# Changing a minibinder against an Aspergillus PCI domain-containing protein

The target is a PCI domain-containing protein from Aspergillus.

Target sequence: MDQIHTRAIEALQPFIHLANSNSATSPRFIANLITNATSNPHTYVFAELLETPTIQALRSPNTPEEFQGYLTLLEIFAWGTWQDYQTTPNLPSLSAEQALKLRLLSLLTLSATLKPLTYKTLMDALSISAPAELESLVTKAIYSSLITARLSPPPTLPS

Starting binder sequence: MSSEEKREFFERQLRFIRREGREHGVDEEDVYNFRLYFMIFILLLVRDPRLARDFLREFRDFSDRIRRKYGIDEDFDRLMNELEDFLN

This is the structural model for those sequences.
Amino acid sequence: MDQIHTRAIEALQPFIHLANSNSATSPRFIANLITNATSNPHTYVFAELLETPTIQALRSPNTPEEFQGYLTLLEIFAWGTWQDYQTTPNLPSLSAEQALKLRLLSLLTLSATLKPLTYKTLMDALSISAPAELESLVTKAIYSSLITARLSPPPTLPS
Amino acid sequence: MSSEEKREFFERQLRFIRREGREHGVDEEDVYNFRLYFMIFILLLVRDPRLARDFLREFRDFSDRIRRKYGIDEDFDRLMNELEDFLN
Repeated sequence: MDQIHTRAIEALQPFIHLANSNSATSPRFIANLITNATSNPHTYVFAELLETPTIQALRSPNTPEEFQGYLTLLEIFAWGTWQDYQTTPNLPSLSAEQALKLRLLSLLTLSATLKPLTYKTLMDALSISAPAELESLVTKAIYSSLITARLSPPPTLPS
Repeated sequence: MSSEEKREFFERQLRFIRREGREHGVDEEDVYNFRLYFMIFILLLVRDPRLARDFLREFRDFSDRIRRKYGIDEDFDRLMNELEDFLN
């Protein structure tokens, strides 16, 4: 657990440094920063980035609505779920990488909270239409965690 | 363990579950749900062993229902015991 959390924090640091830099002066720059941070294969926690003054400045009424949507998007990645994205208006479209990440984060939340936990309930909650797509998503989640963590492998079963 | 070796391990366990389901006439949906429970347990084990322990109780309850529904006594119970050993 600590190794996975440490690597996730380390992966976020370049984005936090950019948010705190003198280059972080336009809403477009900040929107791109949010997109890149939420697309990165190694980032899983976003609260520290969200708390930066630069990101929080997007709340200003002077910020065009388009860019305020990026703040809301980052909040969903930090604390929300796939359903929050689906039901919240005026958000940017997700790239394939962002959609994958939000579904992965939502899978972890739902695996602890969703009752009953079945293929059908997960597919509905994640807007996935084929069981093979759900298996691929769970496999990618496992693979990412194993690549980024130094944990003992599970025991081998006969094959 | 390389990324390919990790993938092969998961695939072997998933094939094992499917094979045992076929041998005992388990419905395809129940086999997919069994495989899903296994994959989520592995994911939780890597990320948070306390959640994995709690989830294993749900998984064992599901496994018990499958064993009773199809009259299966041995192979899925052995899998559950091996997963429990992982947590200890």

All structures and binding effects described here are computed, and none has been measured.

## 1. N33→R

N33, in the binder's second helix, rests against target Y119 and hydrogen-bonds to its backbone. Predicted binding after N33→R is about the same, so the starting binder remains the working design.

The arginine loses the hydrogen bond but still lies against Y119. Contact from its long side chain may make up for the missing bond.

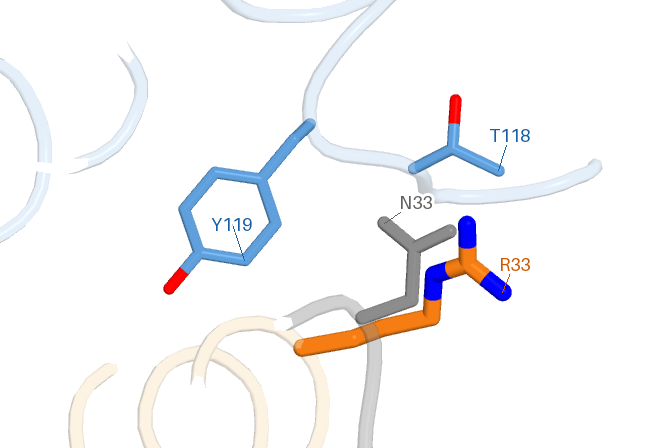
N33→R beside target T118 and Y119, with the old side chain in gray, the new one in orange and target residues in blue. Only one of the repeated predictions is pictured each time, with dashes for its possible hydrogen bonds; some don't hold up in repeat predictions, and the text doesn't count them.

## 2. V46→L

Binder V46, late in helix 2, touches target L151. Where V46→L is made, modelled affinity climbs, and this variant becomes the working design.

Leucine keeps the L151 contact and also reaches target S145 and L146. It is one carbon larger than valine and probably fills space that was left open, burying more nonpolar surface.

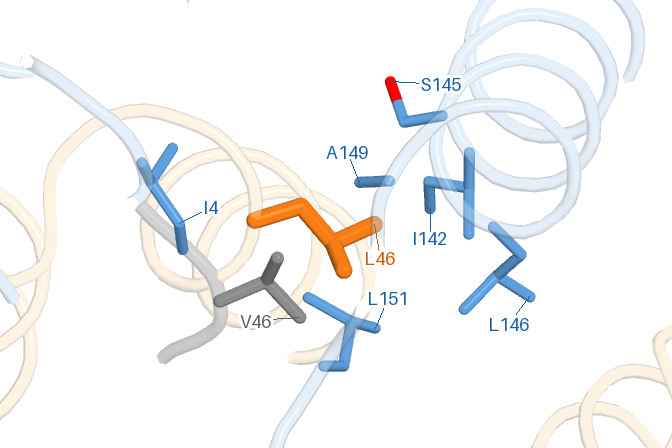
V46→L among target I142, S145, L146 and L151.

## 3. I42→L

Binder I42, a turn earlier in helix 2, sits against target I142. The binder with I42→L is predicted to be weaker than the working design, and the mutation is dropped.

Leucine only grazes I142, and the binder settles into a different position. Binder I40 leaves target L117, while binder Y32 and R47 gain hydrogen bonds to target E135 and the L108 backbone, respectively. Leucine and isoleucine are the same size, so the loss probably reflects where the side chain branches.

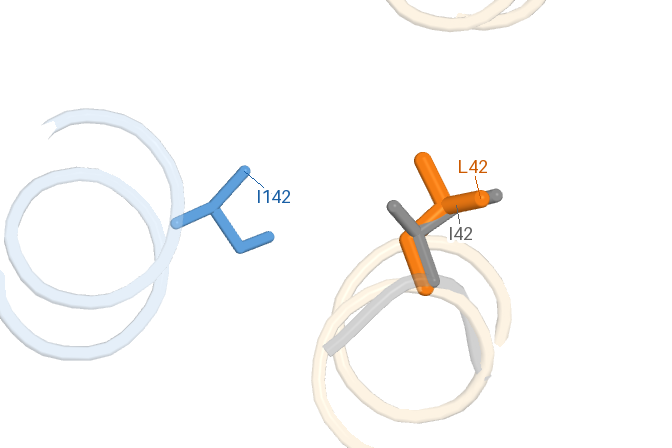
I42→L beside target I142, with the old binder overlaid on the new pose.

## 4. Q13→F

Q13, in binder helix 1, touched target L157 at the start but has no lasting contact in the working design. The computed effect of Q13→F is roughly neutral for binding, and glutamine stays.

Phenylalanine finds no stable partner either, which likely explains why its large nonpolar ring adds nothing. Elsewhere, binder E29 regains a salt bridge to target K120 that the starting design had.

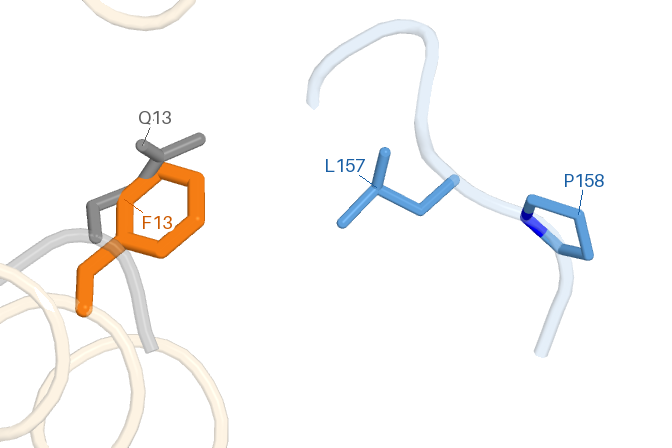
Q13→F with target L157 and P158.

## 5. L51→R

L51, near the start of binder helix 3, makes no consistent contact with the target. As a variant of the working design, L51→R is predicted to be a stronger binder, and it is carried forward.

Arginine hydrogen-bonds to target S111 and the backbone of L108. Binder R47 also gains a hydrogen bond to target S145, although binder M39 loses target I142 and binder I40 loses target L117. The likely advantage is a long side chain whose hydrogen-bond donors reach oxygens that leucine could not use.

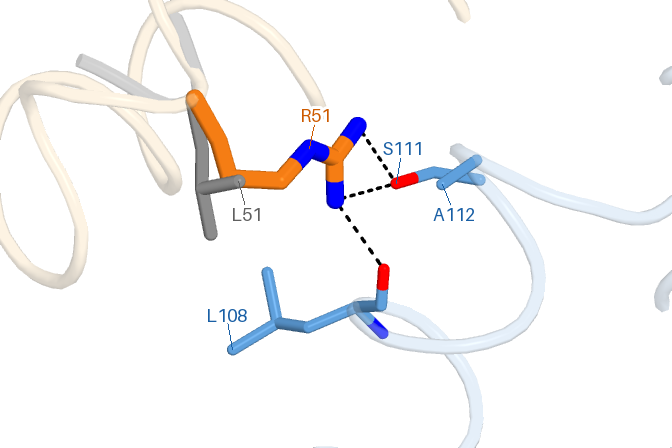
L51→R beside target L108, S111 and A112.

## 6. R78→M

Binder R78 lies in helix 4 and has no persistent target contact. Binding after R78→M is expected to be essentially unchanged, so the working design keeps arginine.

Methionine does not engage the target either. Removing a charge probably matters little where neither side chain has a partner across the interface.

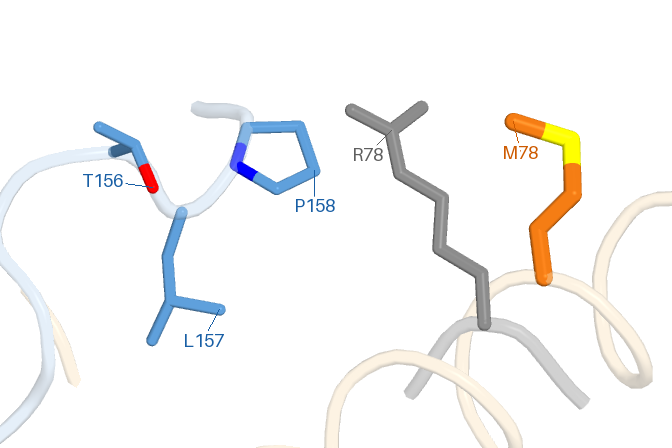
R78→M with target T156, L157 and P158.

## 7. Y32→R

Y32, in binder helix 2, leans on target Y119. With Y32→R, predicted affinity is preserved, and the mutation is not adopted.

Arginine also leans on Y119, and binder F55 picks up a contact with target S111. Arginine's carbon chain and flat tip can both lie along a ring, so this contact does not seem to require an aromatic residue.

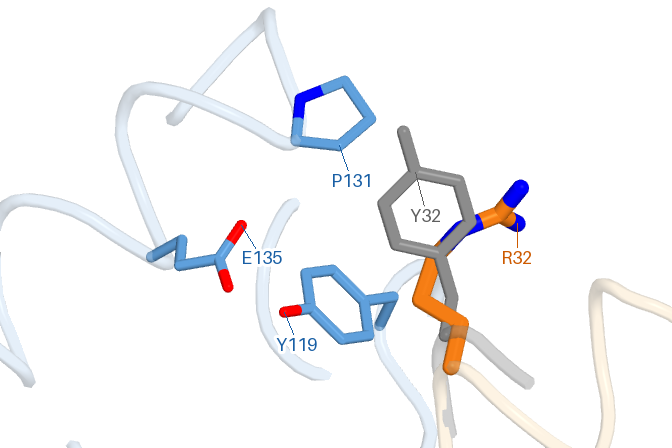
Y32→R near target Y119, P131 and E135.

## 8. E11→L

Binder E11, in helix 1, hydrogen-bonds to target Y143. The binder with E11→L is modelled as weaker than the working design, so glutamate is retained.

Leucine makes only a glancing contact with Y143, while binder I40 returns to target L117. A tyrosine offers both a ring and a hydroxyl group. Here the hydroxyl seems the more useful, since leucine gives up the hydrogen bond and gains little from the ring.

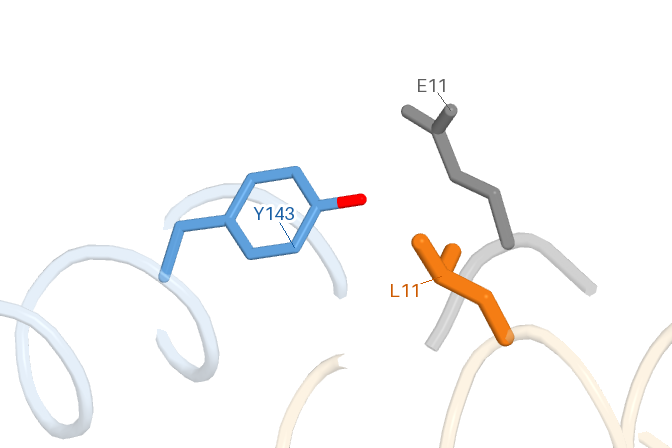
E11→L beside target Y143.

## 9. N33→S

In the working design, binder N33 touches target T118 and hydrogen-bonds to the Y119 backbone. The predicted effect of N33→S is unfavorable for binding, and the variant is set aside.

Serine hardly reaches Y119, and a new hydrogen bond from binder E29 to that tyrosine does not compensate. Arginine also lost the backbone bond but stayed in contact and was tolerated. Together, the two variants suggest that reach matters more here than that particular bond.

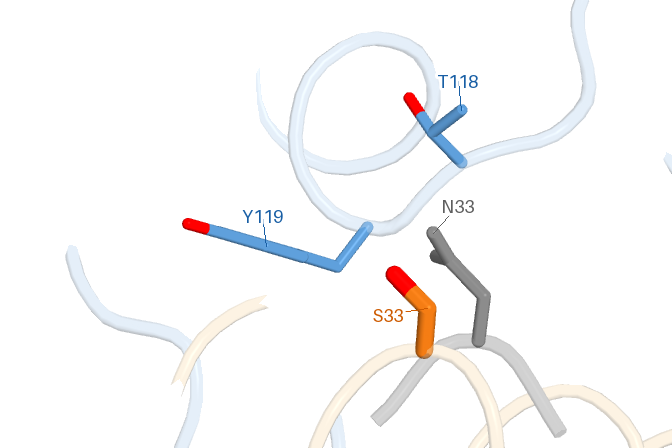
N33→S beside target T118 and Y119.

## 10. Y37→E

Y37, in binder helix 2, lies against L117 in a target loop. Y37→E is predicted to make a much weaker binder of the target, and it is discarded.

Glutamate has no lasting target contact, and the changes spread. Binder K6, L36 and R47 lose their respective links to target L146, T118 and S145, while binder Y32 and R47 pick up target E135 and L108. A charged carboxylate is a poor partner for leucine, and losing the ring may unsettle the wider interface.

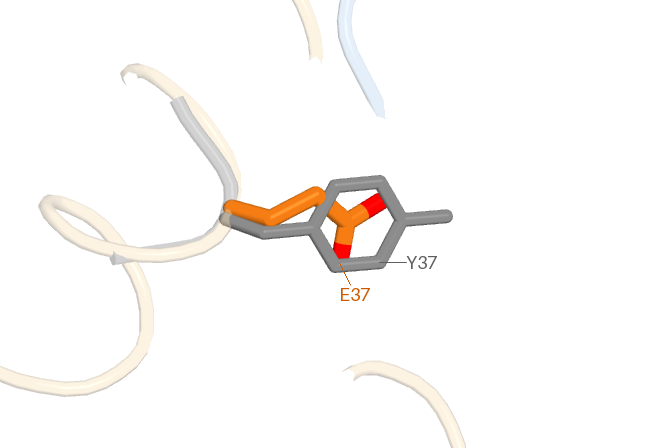
Y37→E with the old binder overlaid on the new pose and no target residue near enough to draw.

## 11. F55→H

Binder F55, in helix 3, also rests on target L117. Computed binding after F55→H is weaker, so phenylalanine stays.

Histidine only brushes L117, and the binder moves on the target. Binder Y37, N33 and L44 lose target L117, T118 and L108, respectively, while binder Y32, N33 and L36 gain contacts with target E135, Y119 and L134. The smaller, more polar ring probably covers L117 poorly. Like the previous variant, this suggests that L117 favors large, mostly nonpolar neighbors.

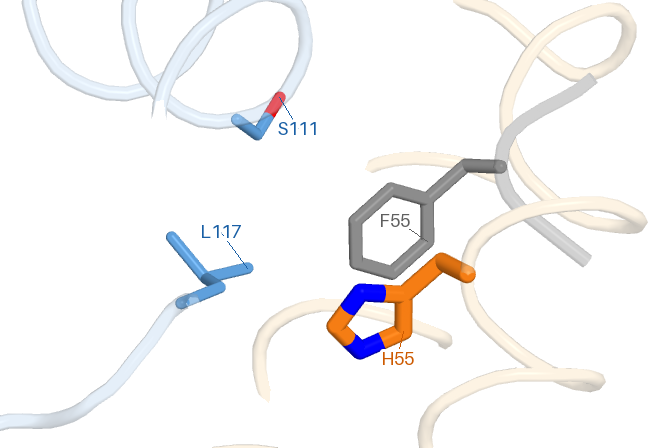
F55→H near target S111 and L117.

## 12. E29→K

E29, early in binder helix 2, forms a salt bridge with target K120. Where E29→K is made, predicted affinity falls sharply, and the working design is unchanged.

The new lysine holds no contact with the target, and binder R51 loses its hydrogen bond to target S111. Reversing the charge probably turns attraction to K120 into repulsion. The salt bridge comes and goes between models, so its loss alone may not explain so large a drop.

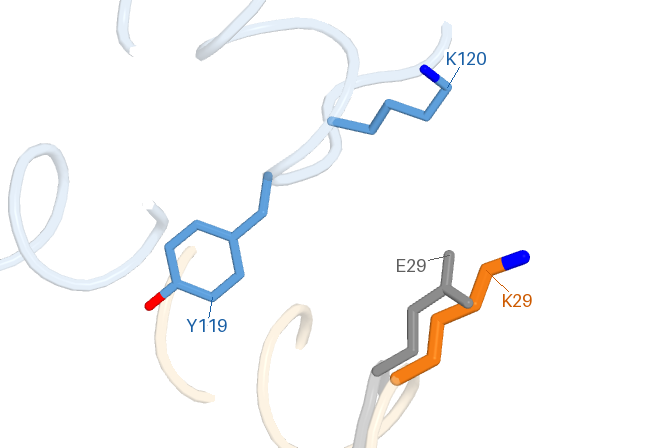
E29→K near target Y119 and K120.

## 13. K6→L

Binder K6, in helix 1, lies against target L146, though without the backbone hydrogen bond it made at the start. The binder with K6→L is predicted to be stronger and becomes the working design.

Leucine touches the same residue, so the contacts alone do not explain the gain. One possibility is that it covers L146 without bringing a charge close to a nonpolar surface.

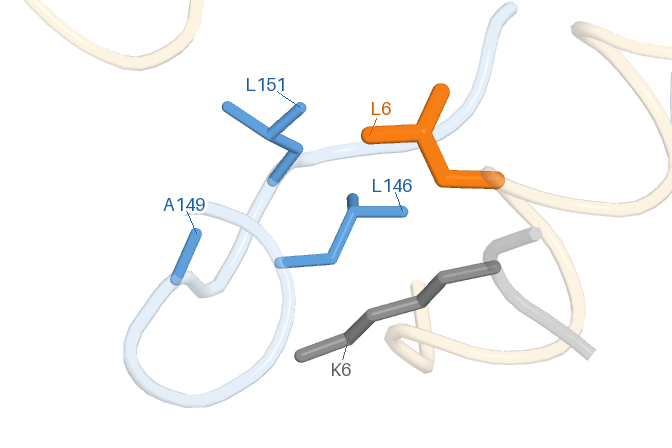
K6→L near target L146, A149 and L151.

## 14. F86→L

F86, in binder helix 4, began against target P153, P154 and P155 but no longer makes a reliable contact. The modelled effect of F86→L is about neutral, and it is not carried forward.

Leucine likewise stays clear of the target. Along with R78→M, this suggests that these helix 4 positions now contribute little to the interface.

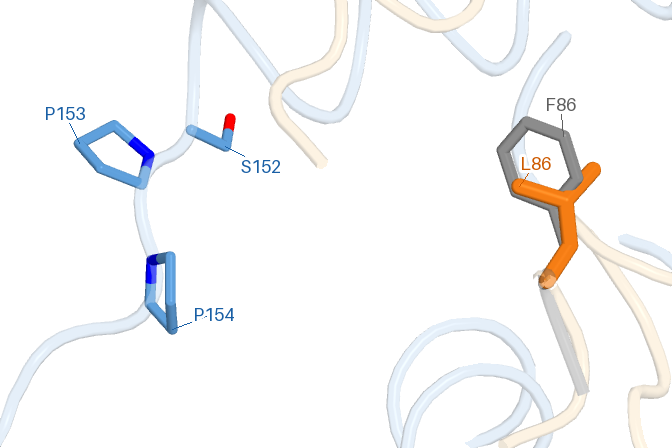
F86→L with target S152, P153 and P154.

## 15. L36→F

Binder L36, in helix 2, nestles against target T118, Y119 and L122. As a variant of the working design, L36→F is expected to bind more weakly, so leucine is kept.

Phenylalanine keeps Y119 and reaches target L134 but loses T118 and L122. Its broad, rigid ring probably cannot follow the surface that leucine fits.

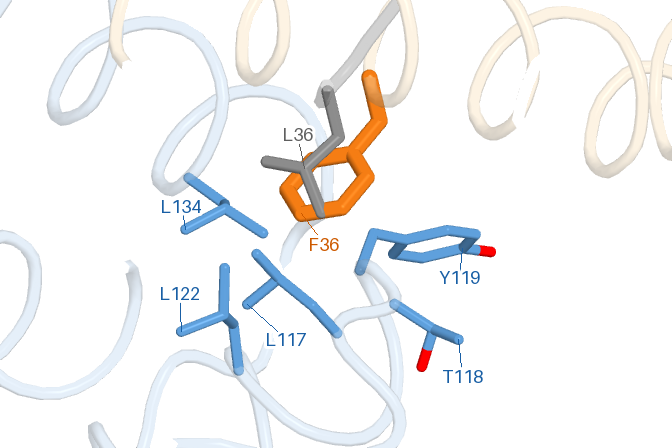
L36→F among target T118, Y119, L122 and L134.

## 16. L43→W

Binder L43, also in helix 2, contacts target L108, V138, A141 and I142. Predicted binding after L43→W is much the same, and leucine remains.

Tryptophan trades V138 for target Y44 and L107. Meanwhile, binder R47 loses its hydrogen bond to target S145, and binder R7 comes close to the similarly charged target R150. The site appears to have room for a large ring, but these other changes may cancel any benefit.

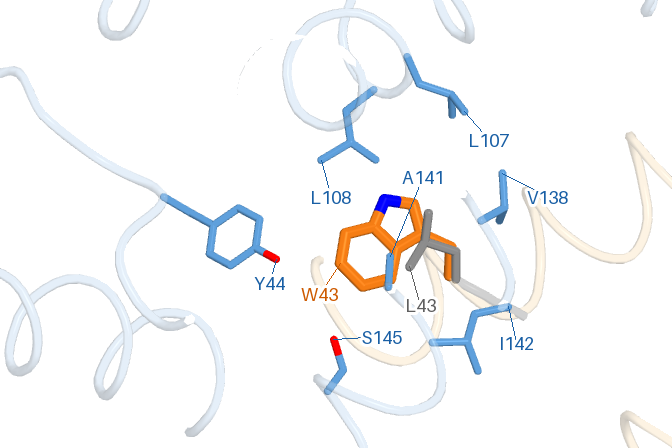
L43→W among target Y44, L107, L108, V138, A141 and I142.

## 17. D48→L

D48, in the loop between binder helices 2 and 3, lightly brushes target I4. With D48→L, computed affinity rises, and the mutation joins the working design.

Leucine settles against target L108, and binder R47 gains a hydrogen bond to target H42. Replacing a charged group with a nonpolar one likely suits the hydrophobic surface around L108.

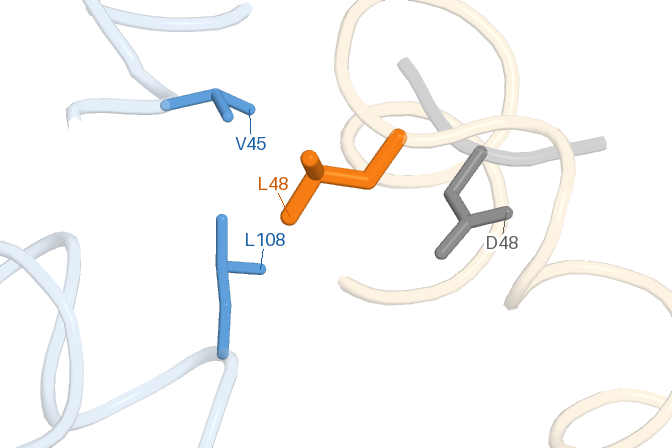
D48→L near target V45 and L108.

## The final design

The best design overall carries K6→L, V46→L, D48→L and L51→R. It is predicted to bind far better than the starting binder, and its interface is modelled with confidence.

Final binder sequence: MSSEELREFFERQLRFIRREGREHGVDEEDVYNFRLYFMIFILLLLRLPRRARDFLREFRDFSDRIRRKYGIDEDFDRLMNELEDFLN

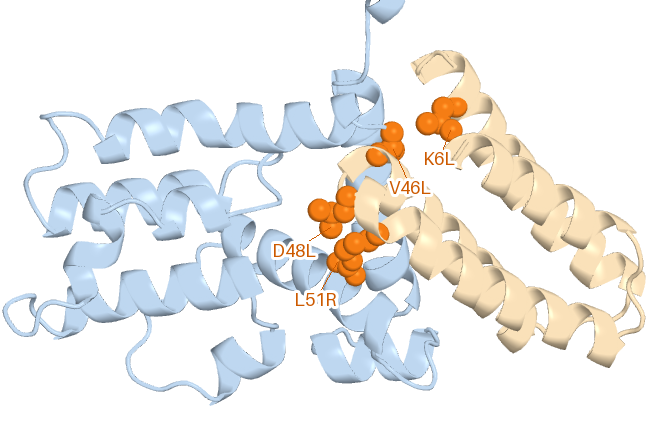
The final complex, with the target in pale blue, the binder in pale orange and side chains that differ from the start as orange spheres.

## What this target wants from a binder

The predictions favor well-fitted nonpolar side chains on the target surface formed by L108, I142 and L146. That means leucine at binder positions 6, 46 and 48, isoleucine at 42, and leucine or tryptophan at 43. On the neighboring patch, they favor the rings of binder Y37 and F55 against target L117, and binder L36 against target T118, Y119 and L122.

Among polar contacts, the models favor binder E11 for target Y143, binder R51 for the target L108 backbone, and an acidic residue at 29 near target K120, although that salt bridge is absent from the final model. Positions 32 and 33 seem to need enough reach to meet target Y119, and both tolerate arginine. The mutations tried at 13, 78 and 86 make little predicted difference.

The predictions argue most strongly against a positive charge at binder position 29 and glutamate at 37. They also disfavor histidine at 55, serine at 33, leucine at 11 or 42, and phenylalanine at 36. Added hydrophobicity is favored only where the side chain reaches the target, fits its shape and sacrifices no useful polar contact.